Client: The target is a DUF4440 domain-containing protein from an unclassified Gemmatimonadota bacterium, possibly just one domain of it: MRSSPALIPITMLAAALACRPAPPAGLSDADRTALRAATDSFVQRVRRADWPAAAKLFGQTAVFMPTQQRAVTGQANIEAWMKAFPPISAFDVKVVSVDGGGDIAYMAGIYIMTITPPGGKPIVDTGKYLTVSRRQPDGSWPIVADIFNSDLAPPKH

The starting design is an 87-residue minibinder: SEEELLREFIRTASRIMDDFVYEMNRLYRKYKSLAKKLESSDDSDLAEILEIMRKMNEVMDEMDENKDEFQEKVHEAFREYSRKRSS

Co-folded model of the target and the binder:
């Protein structure tokens, strides 16, 4: 004579949930894997100074917001910006957060790079970044917006 | 426009990231200071050693809280962006 009490609450819960909007779906494990793989590809392409390949990770109309500079719009303009950047002899990132919903994802993290300014000695630049990516029908995640801010930049007041 | 909403989200998240990095650096300095005190402590003063270890555990808890708060704040900003994007 064992009762089945779990069945009664399920019926009431189903009715309550039917009256509420569903929350947006989060990122799948496959999405998270694809986004981290895209980050790894970007790091490798930067380390090789393969600027055409690094820029192809951005969407055609992506907005790029480098530290203390005007925004750069469009994949071709982003490639030109990267080509003009001081030589990078070391580059790495650490992803802190990966999240999103629907067809939009964001990745927040910190970066470290060693750059050589024109006529100068190598310096270490650390900072933080955020990328926003939009899933395409083919399952790729091109970057649609990116910002990075150097820890070396003076605070704005 | 959708571009304006995206720029607003990324700027908001950038400010949240600045606060996170600032607080995490403060906590790392506090942790390192306590670790140095532990290294220099007399092994026979158990009460001092345990108190330093307790404070180090508190700092690690604060680091976890700072990370959780960062993730919650960025996700809240993302929900606001998503809501406006869908309207």
């Amino acid at each position: 004579m064992r009762s089945s009490p779990a069945l009664i609450p399920i019926t009431m819960l189903a009715a309550a949930l039917a009256c509420r909007p569903a929350p947006p779906a989060g990122l799948s494990d496959a999405d998270r894997t694809a986004l981290r793989a895209a980050t790894d590809s970007f790091v490798q392409r930067v380390r090789r100074a393969d600027w055409p390949a690094a820029a192809k990770l951005f969407g055609q109309t992506a907005v790029f917001m480098p530290t203390q500079q005007r925004a750069v719009t469009g994949q071709a303009n982003i490639e030109a910006w990267m080509k003009a950047f001081p030589p990078i002899s070391a580059f790495d990132v650490k992803v802190v957060s990966v999240d999103g919903g629907g067809d939009i994802a964001y990745m927040a993290g910190i970066y470290i790079m060693t750059i050589t300014p024109p006529g100068g000695k190598p310096i270490v630049d650390t900072g933080k970044y955020l990328t926003v990516s939009r899933r395409q029908p083919d399952g790729s995640w091109p970057i649609v917006a990116d910002i990075f801010n150097s820890d070396l930049a003076p605070p704005k007041h | 426009s959708e571009e304006e909403l995206l720029r607003e989200f990324i700027r908001t998240a950038s400010r949240i990231m600045d606060d996170f990095v600032y607080e995490m650096n403060r906590l790392y300095r506090k942790y390192k200071s306590l670790a140095k005190k532990l290294e220099s402590s007399d092994d026979s003063d158990l009460a001092e050693i345990l108190e330093i270890m307790r404070k180090m555990n508190e700092v690690m808890d604060e680091m976890d809280e700072n990370k959780d708060e960062f993730q919650e704040k960025v996700h809240e900003a993302f929900r606001e962006y998503s809501r406006k994007r869908s309207s």

How does it sit?

Consultant: Two helices lie across the target's strands. The first covers a largely nonpolar patch including the target's Met65, Leu130, Val132 and Ile147, and the second runs over its Val96, Tyr106 and Ile104. Every structure and outcome here is predicted, not measured. The starting design is the current lead until a variant beats it, and each variant builds on the lead.

Client: Take I10Y/M17D. The binder's Ile10 packs against the target's Met65, Leu130, Ala145, Asp146 and Ile147, and its Met17 against target residues Lys128 to Leu130. Which way does predicted affinity shift?

Consultant: Sharply downward, and no reliable pose emerges. A bulky ring may crowd the snug site at position 10, and a charge at 17 may be costly to bury, but the effects can't be separated.

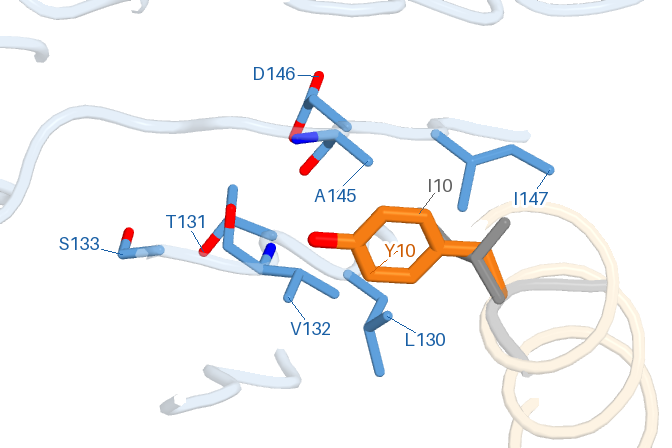
I10Y laid onto the earlier pose near the target's Leu130, Val132 and Ile147, with the old side chain gray, the new one orange and target residues blue. Each close-up shows one of several predicted models, with close polar atoms joined by dashes; only those that persist from model to model count as bonds in the text.

Client: D18Y replaces the binder's salt bridge partner for the target's Lys128. Is it a downgrade?

Consultant: Yes, a predicted downgrade, with the binder's placement uncertain. Tyrosine lacks the negative charge, so losing that pairing is a plausible cause.

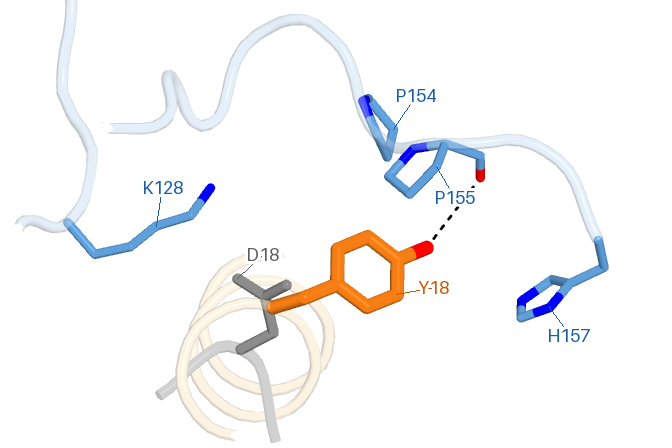
D18Y with the target's Lys128, Pro154, Pro155 and His157.

Client: In E3L/S14P, the binder's Glu3 only grazes the target's Val63, while its Ser14 hydrogen-bonds to the target's Asn149. Is this a gain-of-binding variant?

Consultant: No, it is predicted to lose heavily, and it finds no convincing pose. Proline removes the hydroxyl and tends to kink a helix, making it the likelier cause, though neither mutation appears alone.

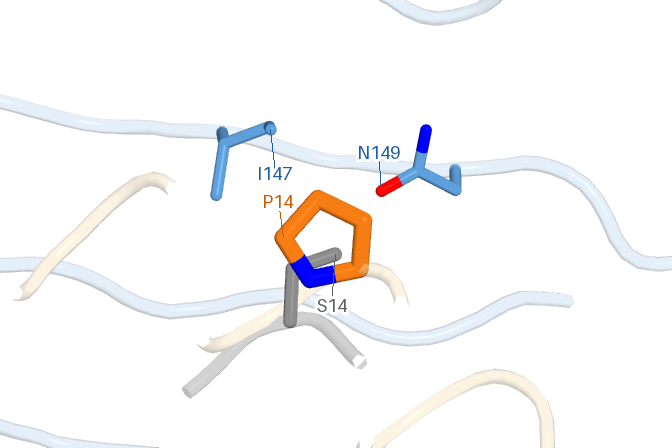
S14P beside the target's Ile147 and Asn149.

Client: E2K changes a glutamate in the binder's opening loop that forms a salt bridge with the target's Arg134. Where does affinity go?

Consultant: It likely drops, and the modelled pose becomes unreliable. Reversing the charge presumably turns attraction to the arginine into repulsion.

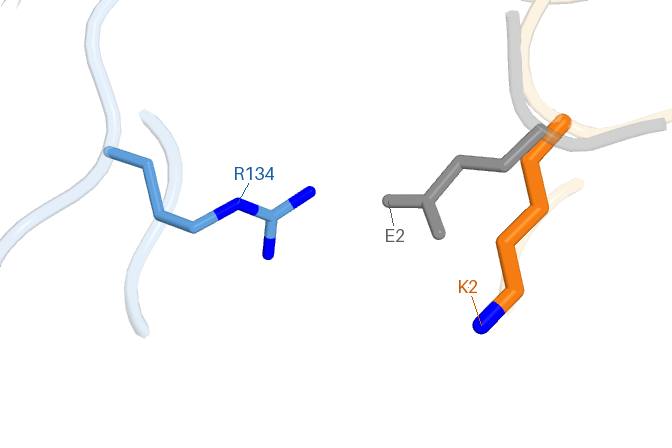
E2K beside the target's Arg134.

Client: F70M is in the second helix, where the binder's phenylalanine rests on the target's Val96 and Ala108. Is it a step down from the current lead?

Consultant: No, a predicted upgrade, and it becomes the current lead. Met70 keeps the Val96 contact. The binder's Met17 trades the target's Tyr129 and Leu130 for Ala108 and Gly109, and its Asp18 now also packs against the target's Lys128. A slimmer, flexible side chain may give the neighboring helix room to settle.

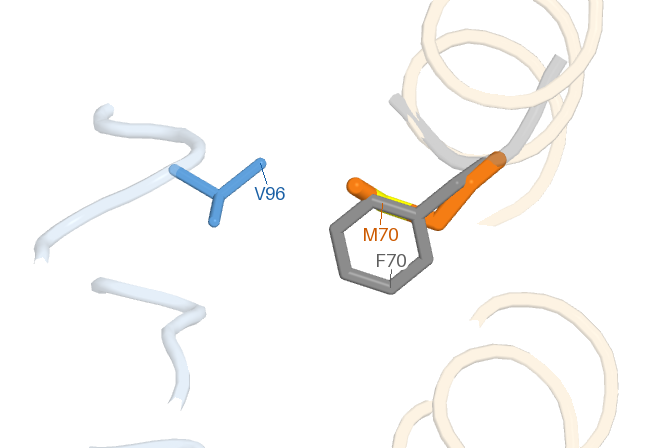
F70M at the target's Val96, with the old binder laid onto the new pose.

Client: Now K67I. In the current lead, the binder's Lys67 packs against Leu17 in the target's N-terminal stretch and hydrogen-bonds to its backbone. Does it gain binding?

Consultant: No, it loses predicted binding. Ile67 touches the target's Leu17 and Arg20, but its side chain cannot donate a hydrogen bond. That may explain the loss, along with the binder's Leu6 and Arg7 leaving the target's Val144 and Met65, respectively.

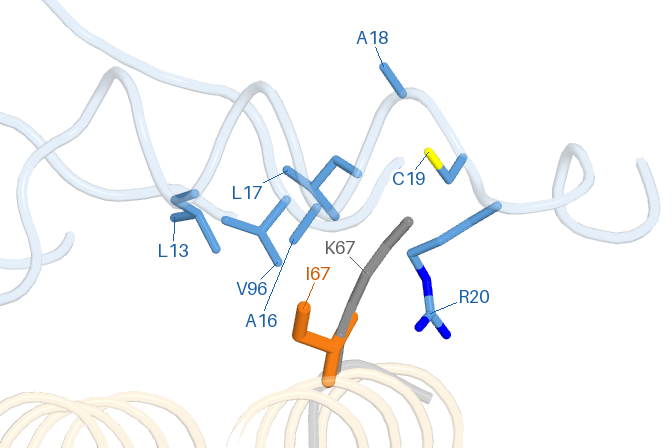
K67I near the target's Leu13, Leu17, Arg20 and Val96.

Client: D64E lengthens a binder aspartate that forms a salt bridge with the target's Arg20. Which direction does affinity take?

Consultant: Neither; it is likely about unchanged, so the current lead stays. Glu64 has no lasting target contact, and other contacts with the N-terminal stretch fade, including the binder's Lys67 hydrogen bond. That stretch may contribute little, so the hydrogen bond alone may not explain K67I.

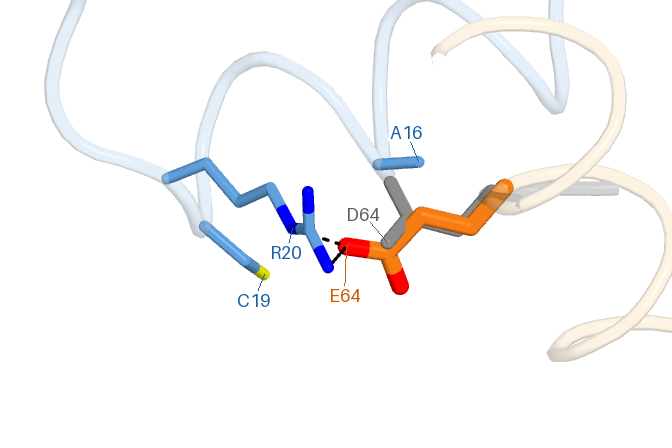
D64E near the target's Ala16, Cys19 and Arg20.

Client: E39M alters a first-helix glutamate with no regular target contact. Should we consider it a downgrade?

Consultant: Yes, the prediction is worse. Met39 only brushes the target's Arg2, and the contacts don't explain the decline.

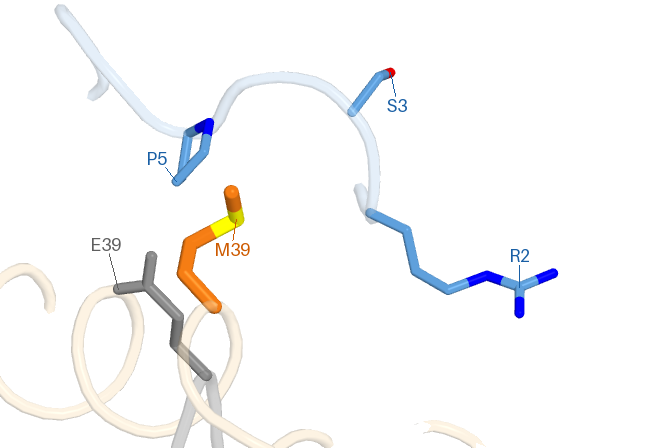
E39M near the target's Arg2, Ser3 and Pro5.

Client: D68E changes another binder aspartate paired with the target's Arg20. Does that count as a gain?

Consultant: No, predicted binding is neutral, and it isn't kept. Glu68 holds no steady contact, while the binder's Lys67 picks up the target's Val96. Once again, a salt bridge to Arg20 looks dispensable.

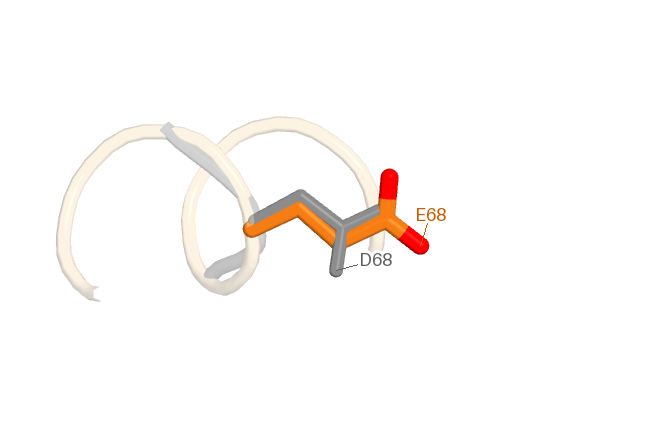
D68E with the old binder laid onto the new pose and no target residue close enough to draw.

Client: Consider M70G/R85K. The binder's Met70 touches the target's Val96. Its Arg85 pairs with the target's Asp103 and packs on Ile104, close to the like-charged Arg134. How does affinity move?

Consultant: Steeply downward in the prediction. The binder shifts, neither new residue keeps a stable contact, and its Leu6 leaves the target's Val144 and Ala145. Glycine removes packing and can weaken a helix, while lysine lacks arginine's broad charged group. Either could contribute.

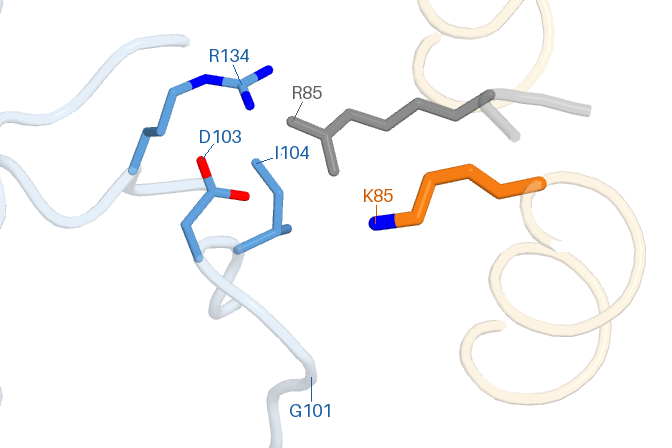
R85K near the target's Asp103, Ile104 and Arg134.

Client: E3Y replaces a binder glutamate that, in the current lead, packs against the target's Val63. Is this a downgrade?

Consultant: No, essentially a lateral move in the prediction, so it isn't adopted. Tyr3 still meets Val63, while the binder's Arg7 loses the target's Val63 and Met65. This edge position seems to tolerate a ring without profiting from it.

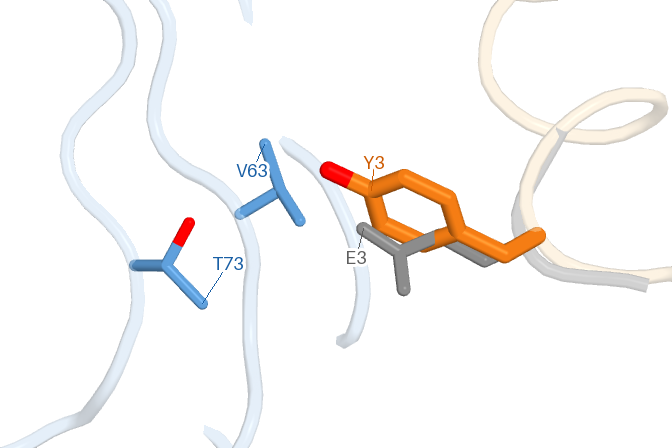
E3Y beside the target's Val63 and Thr73.

Client: L6Q changes the binder leucine nestled against the target's Val132, Val144 and Ala145. Is binding gained?

Consultant: No, the predicted loss is large. Gln6 retains only Ala145, and the binder's Arg7 and Arg11 both lose the target's Met65. A polar amide probably suits this greasy patch poorly, loosening the start of the helix.

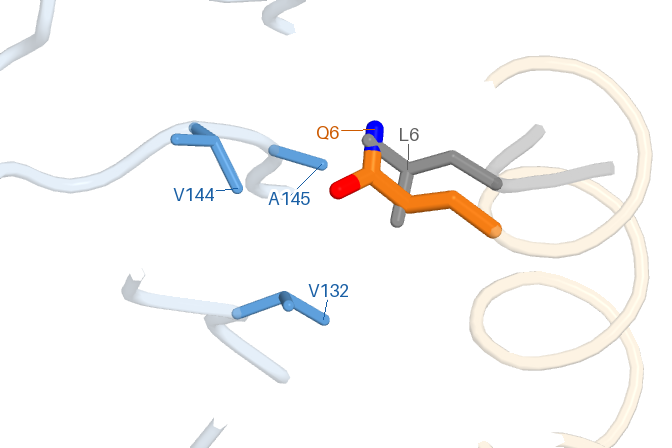
L6Q among the target's Val132, Val144 and Ala145.

Client: K67M returns to the binder lysine that packs and hydrogen-bonds at the target's Leu17. Does affinity rise or fall?

Consultant: It likely falls. Met67 reaches the target's Leu13, Leu17 and Arg20, while the binder's Phe20 and Met24 lose their hold on that stretch. As with isoleucine, extra nonpolar contact doesn't pay, suggesting that lysine's charge or polarity is useful here.

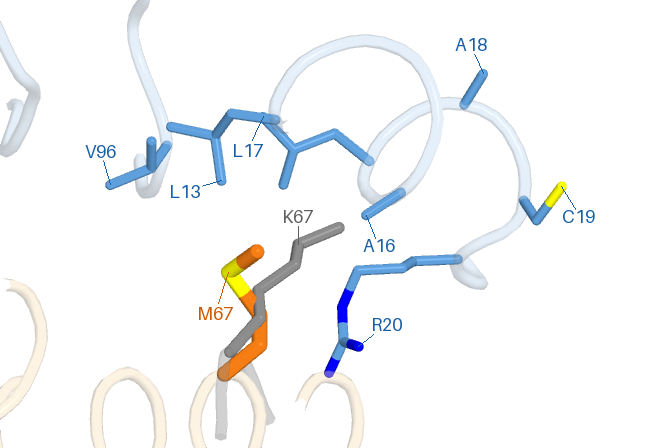
K67M near the target's Leu13, Leu17, Arg20 and Val96.

Client: I10Y/K67Y replaces both that lysine and the binder isoleucine packed among the target's Met65, Leu130 and Ile147. Is it a step backward?

Consultant: Yes, a large predicted downgrade, with no trustworthy pose. Both variants carrying Tyr10 fare badly, which fits crowding there. Each has a second mutation, however, and other replacements at 67 already hurt on their own.

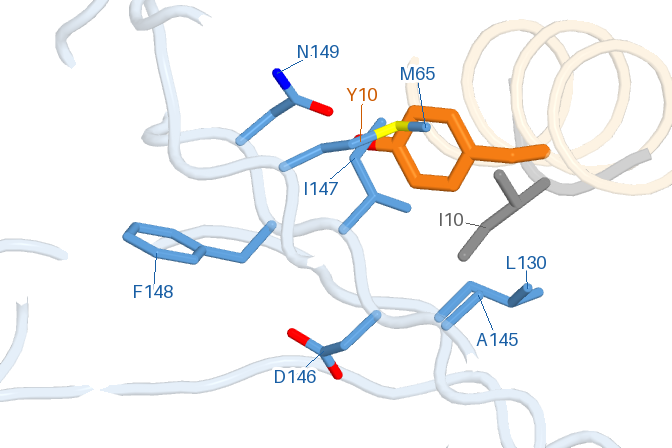
I10Y laid onto the earlier pose near the target's Met65, Leu130 and Ile147.

Client: In F9W/D18N, the binder's Phe9 lies on the target's Tyr106 and Val132, and its Asp18 packs and pairs with the target's Lys128. Does this variant gain binding?

Consultant: No, it is expected to lose some. Trp9 keeps the same partners, and Asn18 still touches Lys128, with a hydrogen bond replacing the salt bridge. The binder's His75 gains a hydrogen bond to the target's Tyr106, but its Arg7 and Arg11 leave the target's Met65. Losing the charge would fit the D18Y result, though the larger ring may also matter.

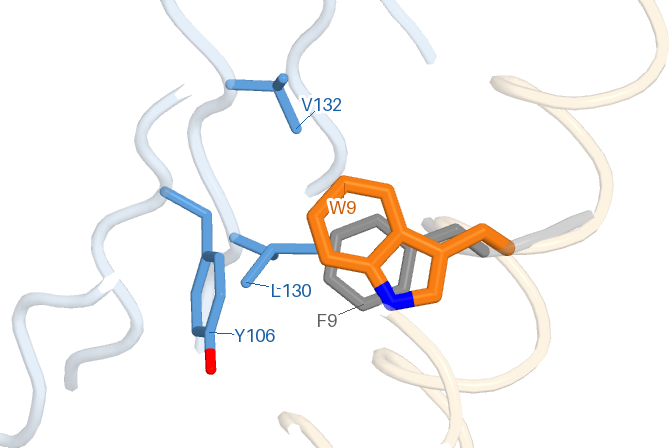
F9W beside the target's Tyr106, Leu130 and Val132.

Client: A35Y/S82M changes one residue in each binder helix, neither in steady contact with the target. Which way does affinity shift?

Consultant: Upward in the prediction, and this variant becomes the current lead. Met82 reaches the target's Ile104, while Tyr35 makes no lasting contact. Extending the nonpolar packing is a plausible reason, but Met82 isn't tested alone, and Tyr35 could act indirectly.

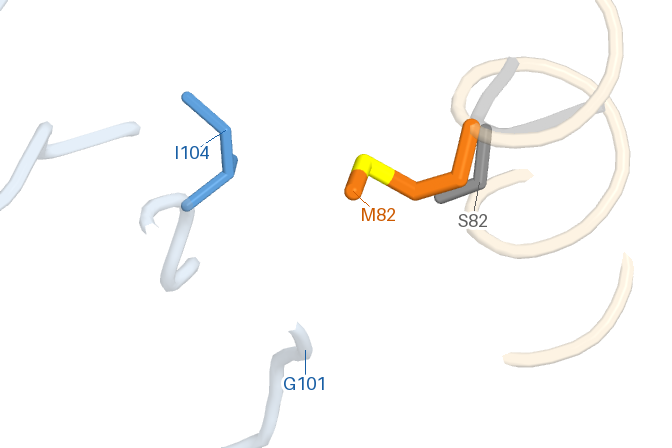
S82M near the target's Gly101 and Ile104.

Client: V74I enlarges the binder valine that packs against the target's Tyr106. Is it a downgrade from the current lead?

Consultant: No, a predicted upgrade, and it is carried forward. Ile74 stays on Tyr106, the binder's Ile10 gains the target's Val132, and its Met70 gains the target's Ser97. The extra carbon may fill the space beside the ring more closely.

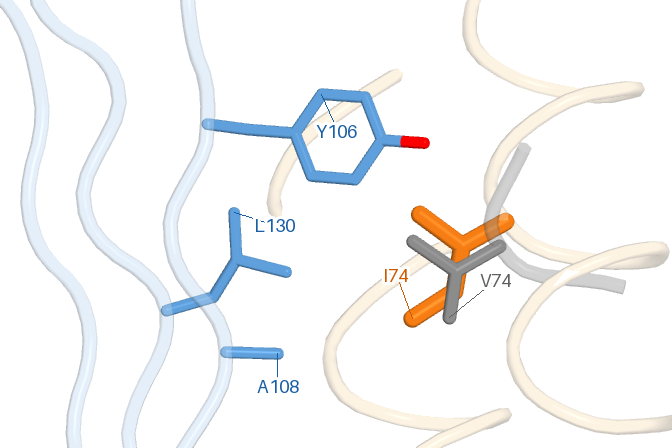
V74I near the target's Tyr106, Ala108 and Leu130.

Client: Which design is best overall?

Consultant: The one carrying A35Y/F70M/V74I/S82M. It is predicted to be far better than the start, with a confidently modelled interface. Its sequence is: SEEELLREFIRTASRIMDDFVYEMNRLYRKYKSLYKKLESSDDSDLAEILEIMRKMNEVMDEMDENKDEMQEKIHEAFREYMRKRSS

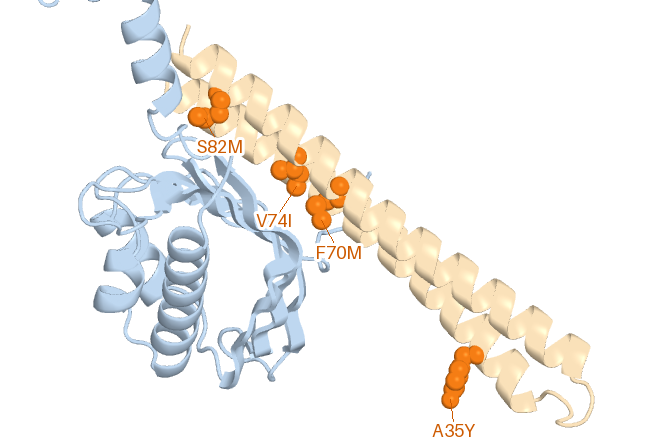
The whole final complex, with the target pale blue, the binder pale orange and side chains that differ from the start as orange spheres.

Client: What does this target want from a binder?

Consultant: The predictions favor nonpolar side chains fitted closely to its strands. On the binder's first helix, that means Leu6 against the target's Val132 and Val144, Ile10 against its Leu130 and Ile147, and probably Phe9 and Met17 alongside. On the second, they favor flexible methionine at 70 and isoleucine at 74, with Phe78, Tyr81 and Met82 covering the target's Ile104, although 78 and 81 are never varied.

Around that core, they favor acidic binder residues at 2 and 18, facing the target's Arg134 and Lys128. The binder's Ser14 and Arg85 look worth keeping for the target's Asn149 and Asp103, though both are changed only in double mutants. Lysine at 67 also beats nonpolar replacements, even without a steady contact in the final design.

They disfavor a polar residue at 6 and a positive charge at 2 and, less certainly, tyrosine at 10, aspartate at 17, and proline or glycine in the contacting helices. Chasing contacts with the target's N-terminal stretch brings no predicted benefit.